Fitting a nanobody to a YtkA-like domain

How can a binder grip a surface of mostly small side chains with a few charges scattered among them? That is the problem at this site on a YtkA-like domain-containing protein from Hyphomicrobiales, where β-strands lie beside a loop. All structures and binding effects here are predicted by computation, and none is measured.

Target: MSRLPPTASLAVLALLTAAPALAADRATVAVSCVPAGSSLVFDCTFRLTNARTGAPLDGAELTVGADMPSMPLAHNVRPVAAKPTGAPGEYTARLELEMTGDWALRIKVGGPLRDQLVEVLSFTEDAAGPPARKAGRPRPGDRR

Starting nanobody: EVQLVESGGGLVQAGGSLRLSCVASGITYSIFAMAWYRQPPGNERDWVATISGDKTYYADSVKGRFTVSRDNAKNTLYLQMNSLEPEDTATYYCWDFGYRIWGQGTLVTVSS

A model of the two together, with the target as the first chain:
Amino acid sequence: MSRLPPTASLAVLALLTAAPALAADRATVAVSCVPAGSSLVFDCTFRLTNARTGAPLDGAELTVGADMPSMPLAHNVRPVAAKPTGAPGEYTARLELEMTGDWALRIKVGGPLRDQLVEVLSFTEDAAGPPARKAGRPRPGDRR
Amino acid sequence: EVQLVESGGGLVQAGGSLRLSCVASGITYSIFAMAWYRQPPGNERDWVATISGDKTYYADSVKGRFTVSRDNAKNTLYLQMNSLEPEDTATYYCWDFGYRIWGQGTLVTVSS
């Protein structure tokens, strides 16, 4: 009794297991945007901290892009490099938005720590803050 | 846990003044930026003022009448409201940009 096994092409799935990061260093960001003198132009300040230790993250390379989650076309705002302000872990960038509404800020962190963070803000002509939905506003006629 | 508690709301006649306070408790790192918002009856929550570092910013409807400030030693945000008008009637909320939390609000009613 001789049976030849079928030739199975064993695709060696390289298990790209992410090695556990020693010290698990990740970033946390806080964002505040204020008007910069022109309609829909904002100076945004970013406070970047180590999520494990709470220490300010200096010397990071921050790139900030933005898109609107509500639009099918996501290509609206070119990424800009944020600059240090001189305060610990603090960076600033000028964003030029095309309209009011909710914008997802994509904050790419490079340098000694690598991360990508997303902060959704609601922009009016003269302010930026949490999205209106996050404020818990009831909808007319919504029954739950 | 971090909490924000507003106080100082009440009933005031048009032309009057109020000072609102927002006390932050449970703070584990320094306050970054804070803002006041207000929600008129039956309306959406509108931005009023922001303080970030030493800089202050105001909605056009309140410029020259309202002043935002803070006392970092007390972790307290203030809103001085002068020359109040009936359209200033709202529940006033503080917001912390770092902790991403709201207070529970304080009601301001301005009678004509």

Numbering runs sequentially along each chain and follows no antibody scheme. Every substitution is in the nanobody, and each mutant is compared with the reference, the best design up to that point.

1. Problem: What does F97W do in CDR3? Solution: The calculation strongly disfavors it. Phe97 packs against target Ser32, whereas the tryptophan mutant has no reliable binding pose. The larger indole may not fit over the strand. The starting design remains the reference.

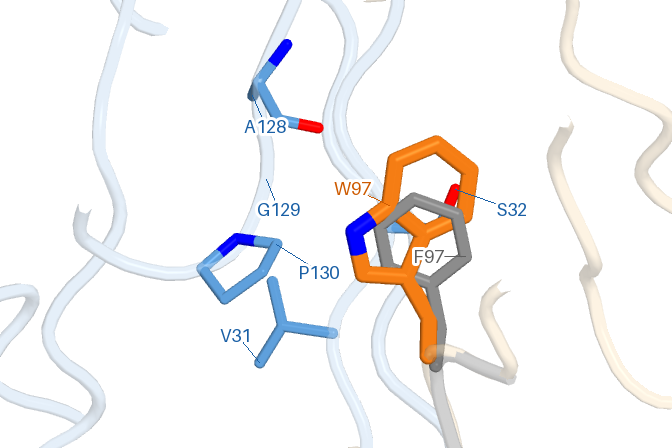
F97W overlaid on the earlier pose near target Ser32 and Ala128, with the old side chain gray, the new one orange and target residues blue. The close-ups each come from a single predicted structure, whose polar contacts are dashed; the text goes by what most predictions agree on, which may be fewer bonds.

2. Problem: How do F32I in CDR1 and G98V in CDR3 fare together? Solution: They bring a large predicted loss and are dropped. Phe32 lies across target Ala30, Val31, Ser32, Thr45 and Arg47, while Gly98 grazes target Ala30. The mutant finds no dependable pose. Losing the broad ring is a plausible cause, but the two effects cannot be separated.

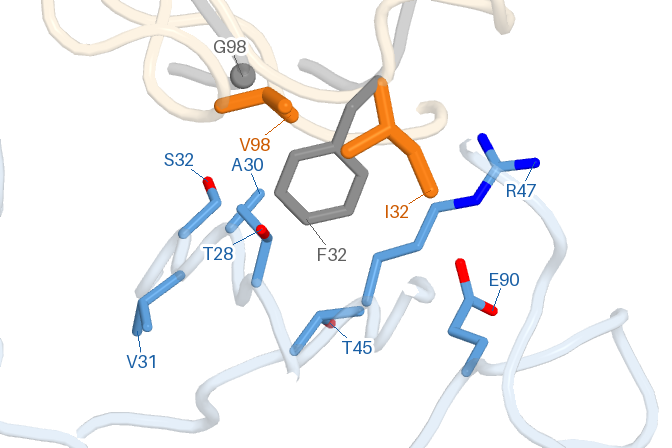
F32I and G98V with target Ala30, Ser32, Thr45 and Arg47.

3. Problem: What follows from F32H alone? Solution: It ranks far lower and is discarded. The packing of Phe32 gives way to an uncertain pose. Histidine is aromatic but smaller and more polar, so a ring alone seems insufficient for this patch.

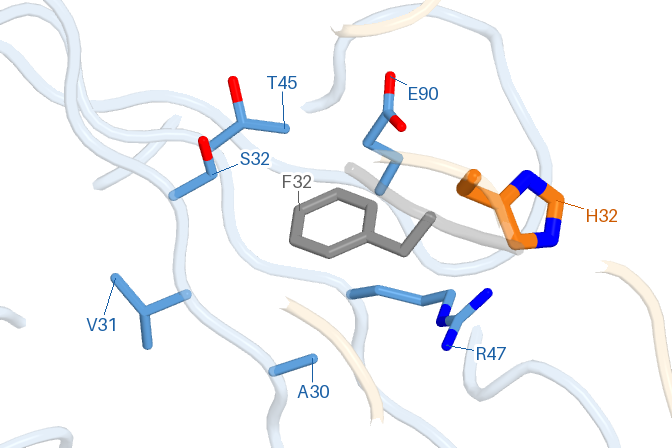
F32H overlaid on the earlier pose near target Ala30, Val31, Ser32 and Arg47.

4. Problem: What happens with G98N in CDR3? Solution: The ranking is essentially unchanged, so the reference stands. Asn98 packs on target Ala30, which glycine only brushed. There is evidently room for a side chain, though the added contact brings no clear benefit.

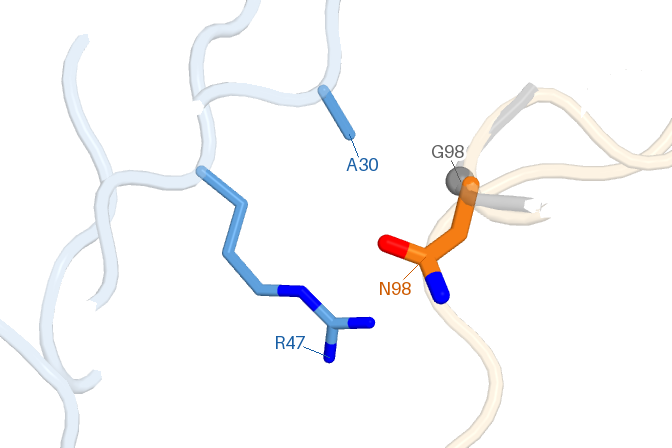
G98N with target Ala30 and Arg47.

5. Problem: What comes of pairing Y29F in CDR1 with R100K in CDR3? Solution: The pair is computed to be favorable and becomes the reference. Phe29 gives up the packing of Tyr29 on target Arg47. Lys100 keeps the salt bridge to target Glu119 but loses arginine's hydrogen bond to the backbone of target Val29. The pose shifts. These contacts do not explain the gain, and neither substitution can be credited alone.

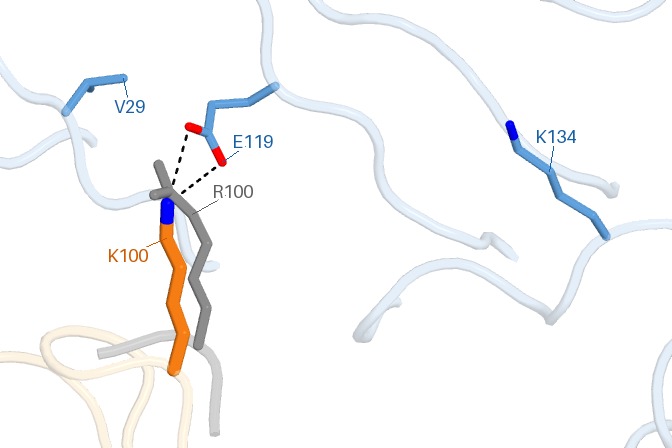
R100K with target Val29, Glu119 and Lys134.

6. Problem: How does F97L compare? Solution: It is strongly disfavored by the calculation and left behind. Phe97 rests on target Ser32, but with leucine no trustworthy pose emerges. Since tryptophan also ranks far lower, the position appears to need a particular shape as well as hydrophobicity.

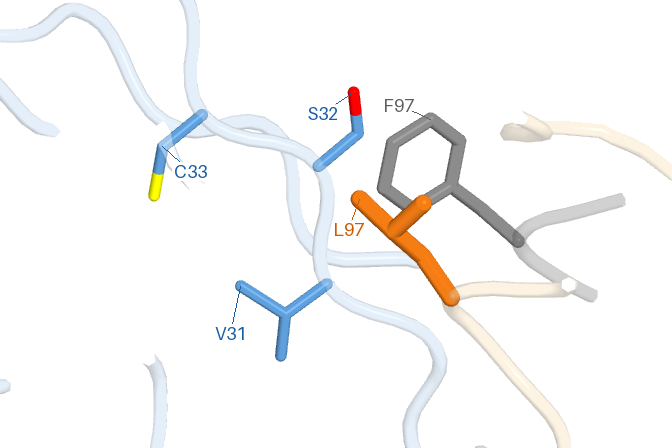
F97L with target Val31, Ser32 and Cys33.

7. Problem: What is the effect of G98L? Solution: It gives a predicted gain and is carried forward. Where glycine grazed target Ala30, leucine lightly touches both that residue and target Arg47. As the pose shifts, the nanobody's Trp47 gains packing on target Asp126, and Lys100 hydrogen-bonds to the backbone of target Val29. The benefit may come from reseating the interface more than from leucine's own contacts.

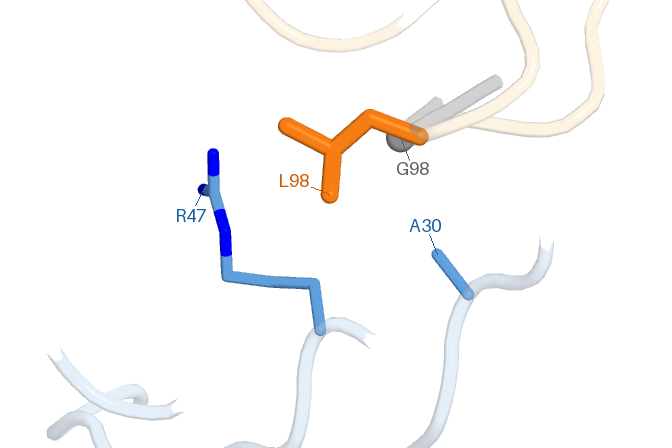
G98L with target Ala30 and Arg47.

8. Problem: How does Y57R fare in CDR2? Solution: It ranks lower, and Tyr57 stays. Arginine preserves the packing on target Val34 and adds a hydrogen bond to the backbone of target Pro35. That bond may not repay the cost of replacing a flat ring with a flexible, charged chain beside nonpolar residues.

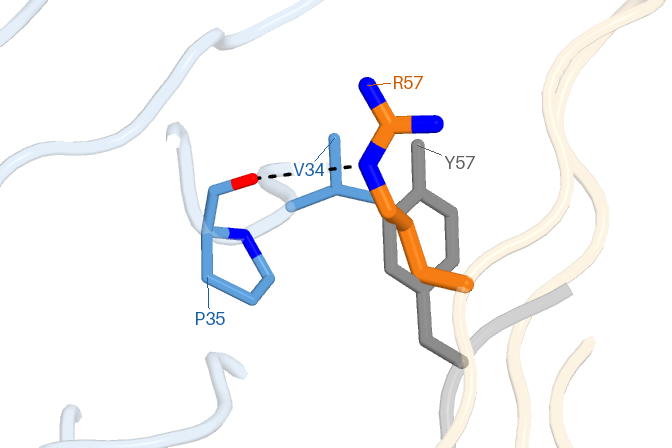
Y57R with target Val34 and Pro35.

9. Problem: What does F97R do? Solution: The predicted loss is large, and the reference holds. Phe97 now packs between target Ser32 and Gly129, while the arginine mutant cannot be placed with confidence. A long, charged side chain probably matches this space poorly.

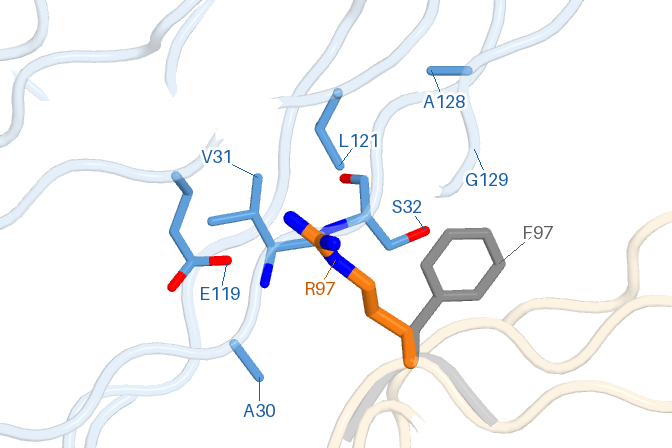
F97R overlaid on the earlier pose near target Ser32, Glu119, Ala128 and Gly129.

10. Problem: What results from Y57L together with F97L? Solution: The combination is computed to be very unfavorable and is set aside. Tyr57 on target Val34 and Phe97 on target Ser32 and Gly129 give way to an unresolved pose. F97L alone was enough for such a loss earlier, so this says little about Leu57.

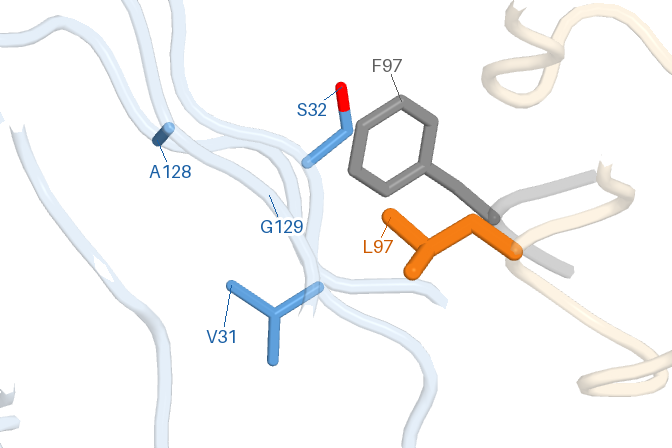
F97L with target Val31, Ser32, Ala128 and Gly129.

11. Problem: How does F32H behave in the current reference? Solution: Again it ranks far lower and is not kept. Phe32 still covers the patch from target Ala30 to Arg47, and histidine again yields no credible pose. The preference for a nonpolar ring seems to survive the changes elsewhere.

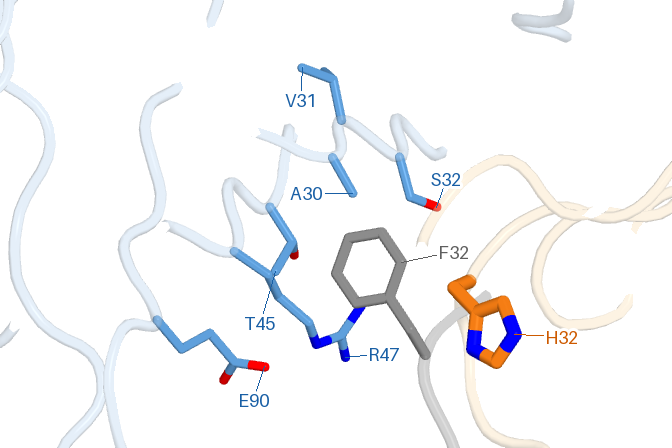
F32H with target Ala30, Val31, Ser32, Thr45 and Arg47.

12. Problem: What do S30D in CDR1 and S52D in CDR2 do together? Solution: The calculation favors them, making this mutant the reference. Ser30 had no stable contact by this stage, but Asp30 forms a salt bridge with target Arg47. Position 52 trades a light touch on target Val34 for similar ones on target Ser32 and Thr45. The pose shifts, and Ile31 gains a backbone hydrogen bond to target Arg47. Charge pairing is a likely contributor, although neither aspartate is tested alone.

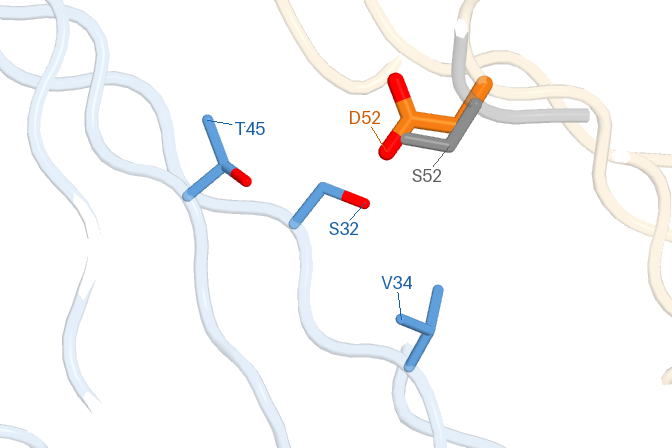
S52D with target Ser32, Val34 and Thr45.

13. Problem: What is the result of I31G in CDR1? Solution: It ranks higher and takes over as the reference. The backbone hydrogen bond from Ile31 to target Arg47 disappears, and Gly31 makes no lasting contact. Elsewhere, Tyr57 gains packing on target Pro35 and Phe97 on target Ala128. Glycine may relax the loop and let these rings settle.

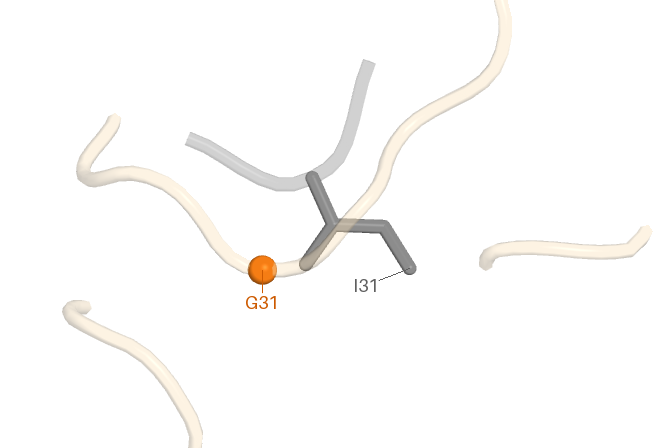
I31G, with no target residue near enough to be drawn.

14. Problem: How do L98D and Y99R fare in CDR3? Solution: They produce a large predicted loss and are not adopted. Leu98 now packs on target Arg47, whereas Asp98 forms a salt bridge with it and packs on target Ala30. Position 99 has no steady contact either way. The nanobody's Tyr37, Trp47 and Thr50 gain contacts, and Asp60 is no longer close to the like-charged target Asp126. However, Tyr57 leaves target Pro35 and Phe97 leaves target Ala128. Lost ring packing or the cost of desolvating Asp98 may outweigh the gains, though Arg99 could also be responsible.

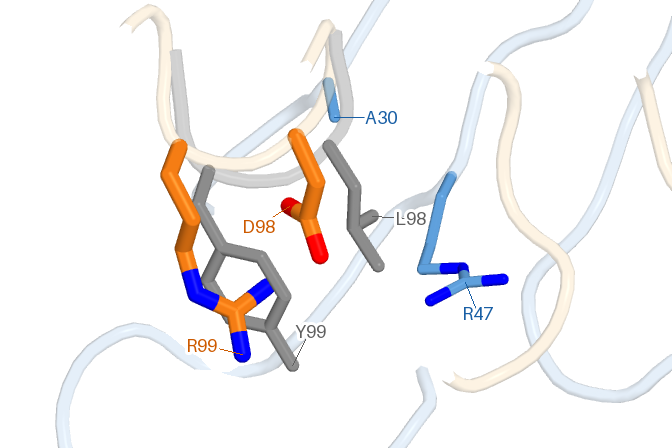
L98D and Y99R with target Ala30 and Arg47.

15. Problem: What follows from D52K with Y57A in CDR2? Solution: The pair is strongly disfavored, leaving the reference unchanged. Asp52 skimmed target Val34, while Lys52 packs on target Thr45. Ala57 loses the tyrosine's hold on target Val34 and Pro35, and the pose shifts. Removing the ring is a plausible cause, but the charge reversal may contribute.

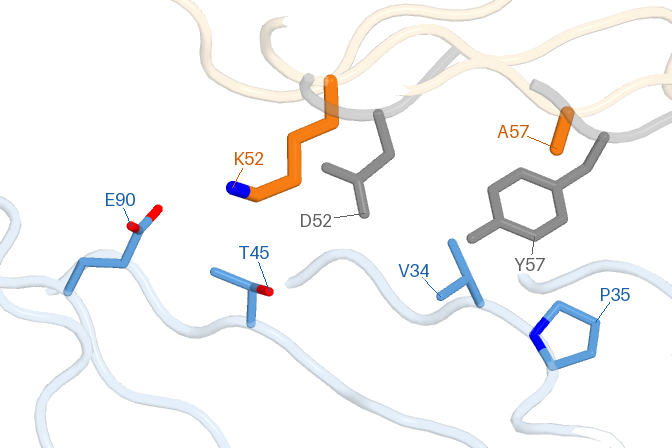
D52K and Y57A with target Val34, Pro35, Thr45 and Glu90.

The best design is mutant 13, carrying Y29F, S30D, I31G, S52D, G98L and R100K. It ranks far higher than the start, and its interface is predicted with confidence.

Final nanobody: EVQLVESGGGLVQAGGSLRLSCVASGITFDGFAMAWYRQPPGNERDWVATIDGDKTYYADSVKGRFTVSRDNAKNTLYLQMNSLEPEDTATYYCWDFLYKIWGQGTLVTVSS

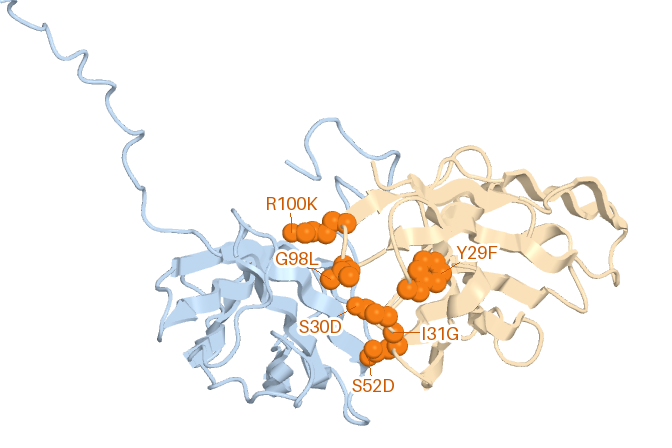
The final complex, with the target pale blue, the nanobody pale orange and side chains that differ from the start as orange spheres.

What does this target want from a binder? The predictions favor aromatic rings over its strands: Phe32 across target Ala30, Val31, Ser32, Thr45 and Arg47; Phe97 between target Ser32 and the loop at Ala128 and Gly129; and Tyr57 on target Val34 and Pro35. The nanobody's Trp47 covers target Asp126 and Ala127, while Trp95 and Trp102 meet target Pro130, although these tryptophans are never varied.

Around this core, the favored designs pair Asp30 with target Arg47 and Lys100 with target Glu119, with hydrophobic leucine at position 98 and flexible glycine at 31. The nanobody's Asp60 remains near target Asp126, a possible repulsion that is not tested directly. The calculations argue against replacing either central phenylalanine, and against giving up ring packing for an extra hydrogen bond or salt bridge.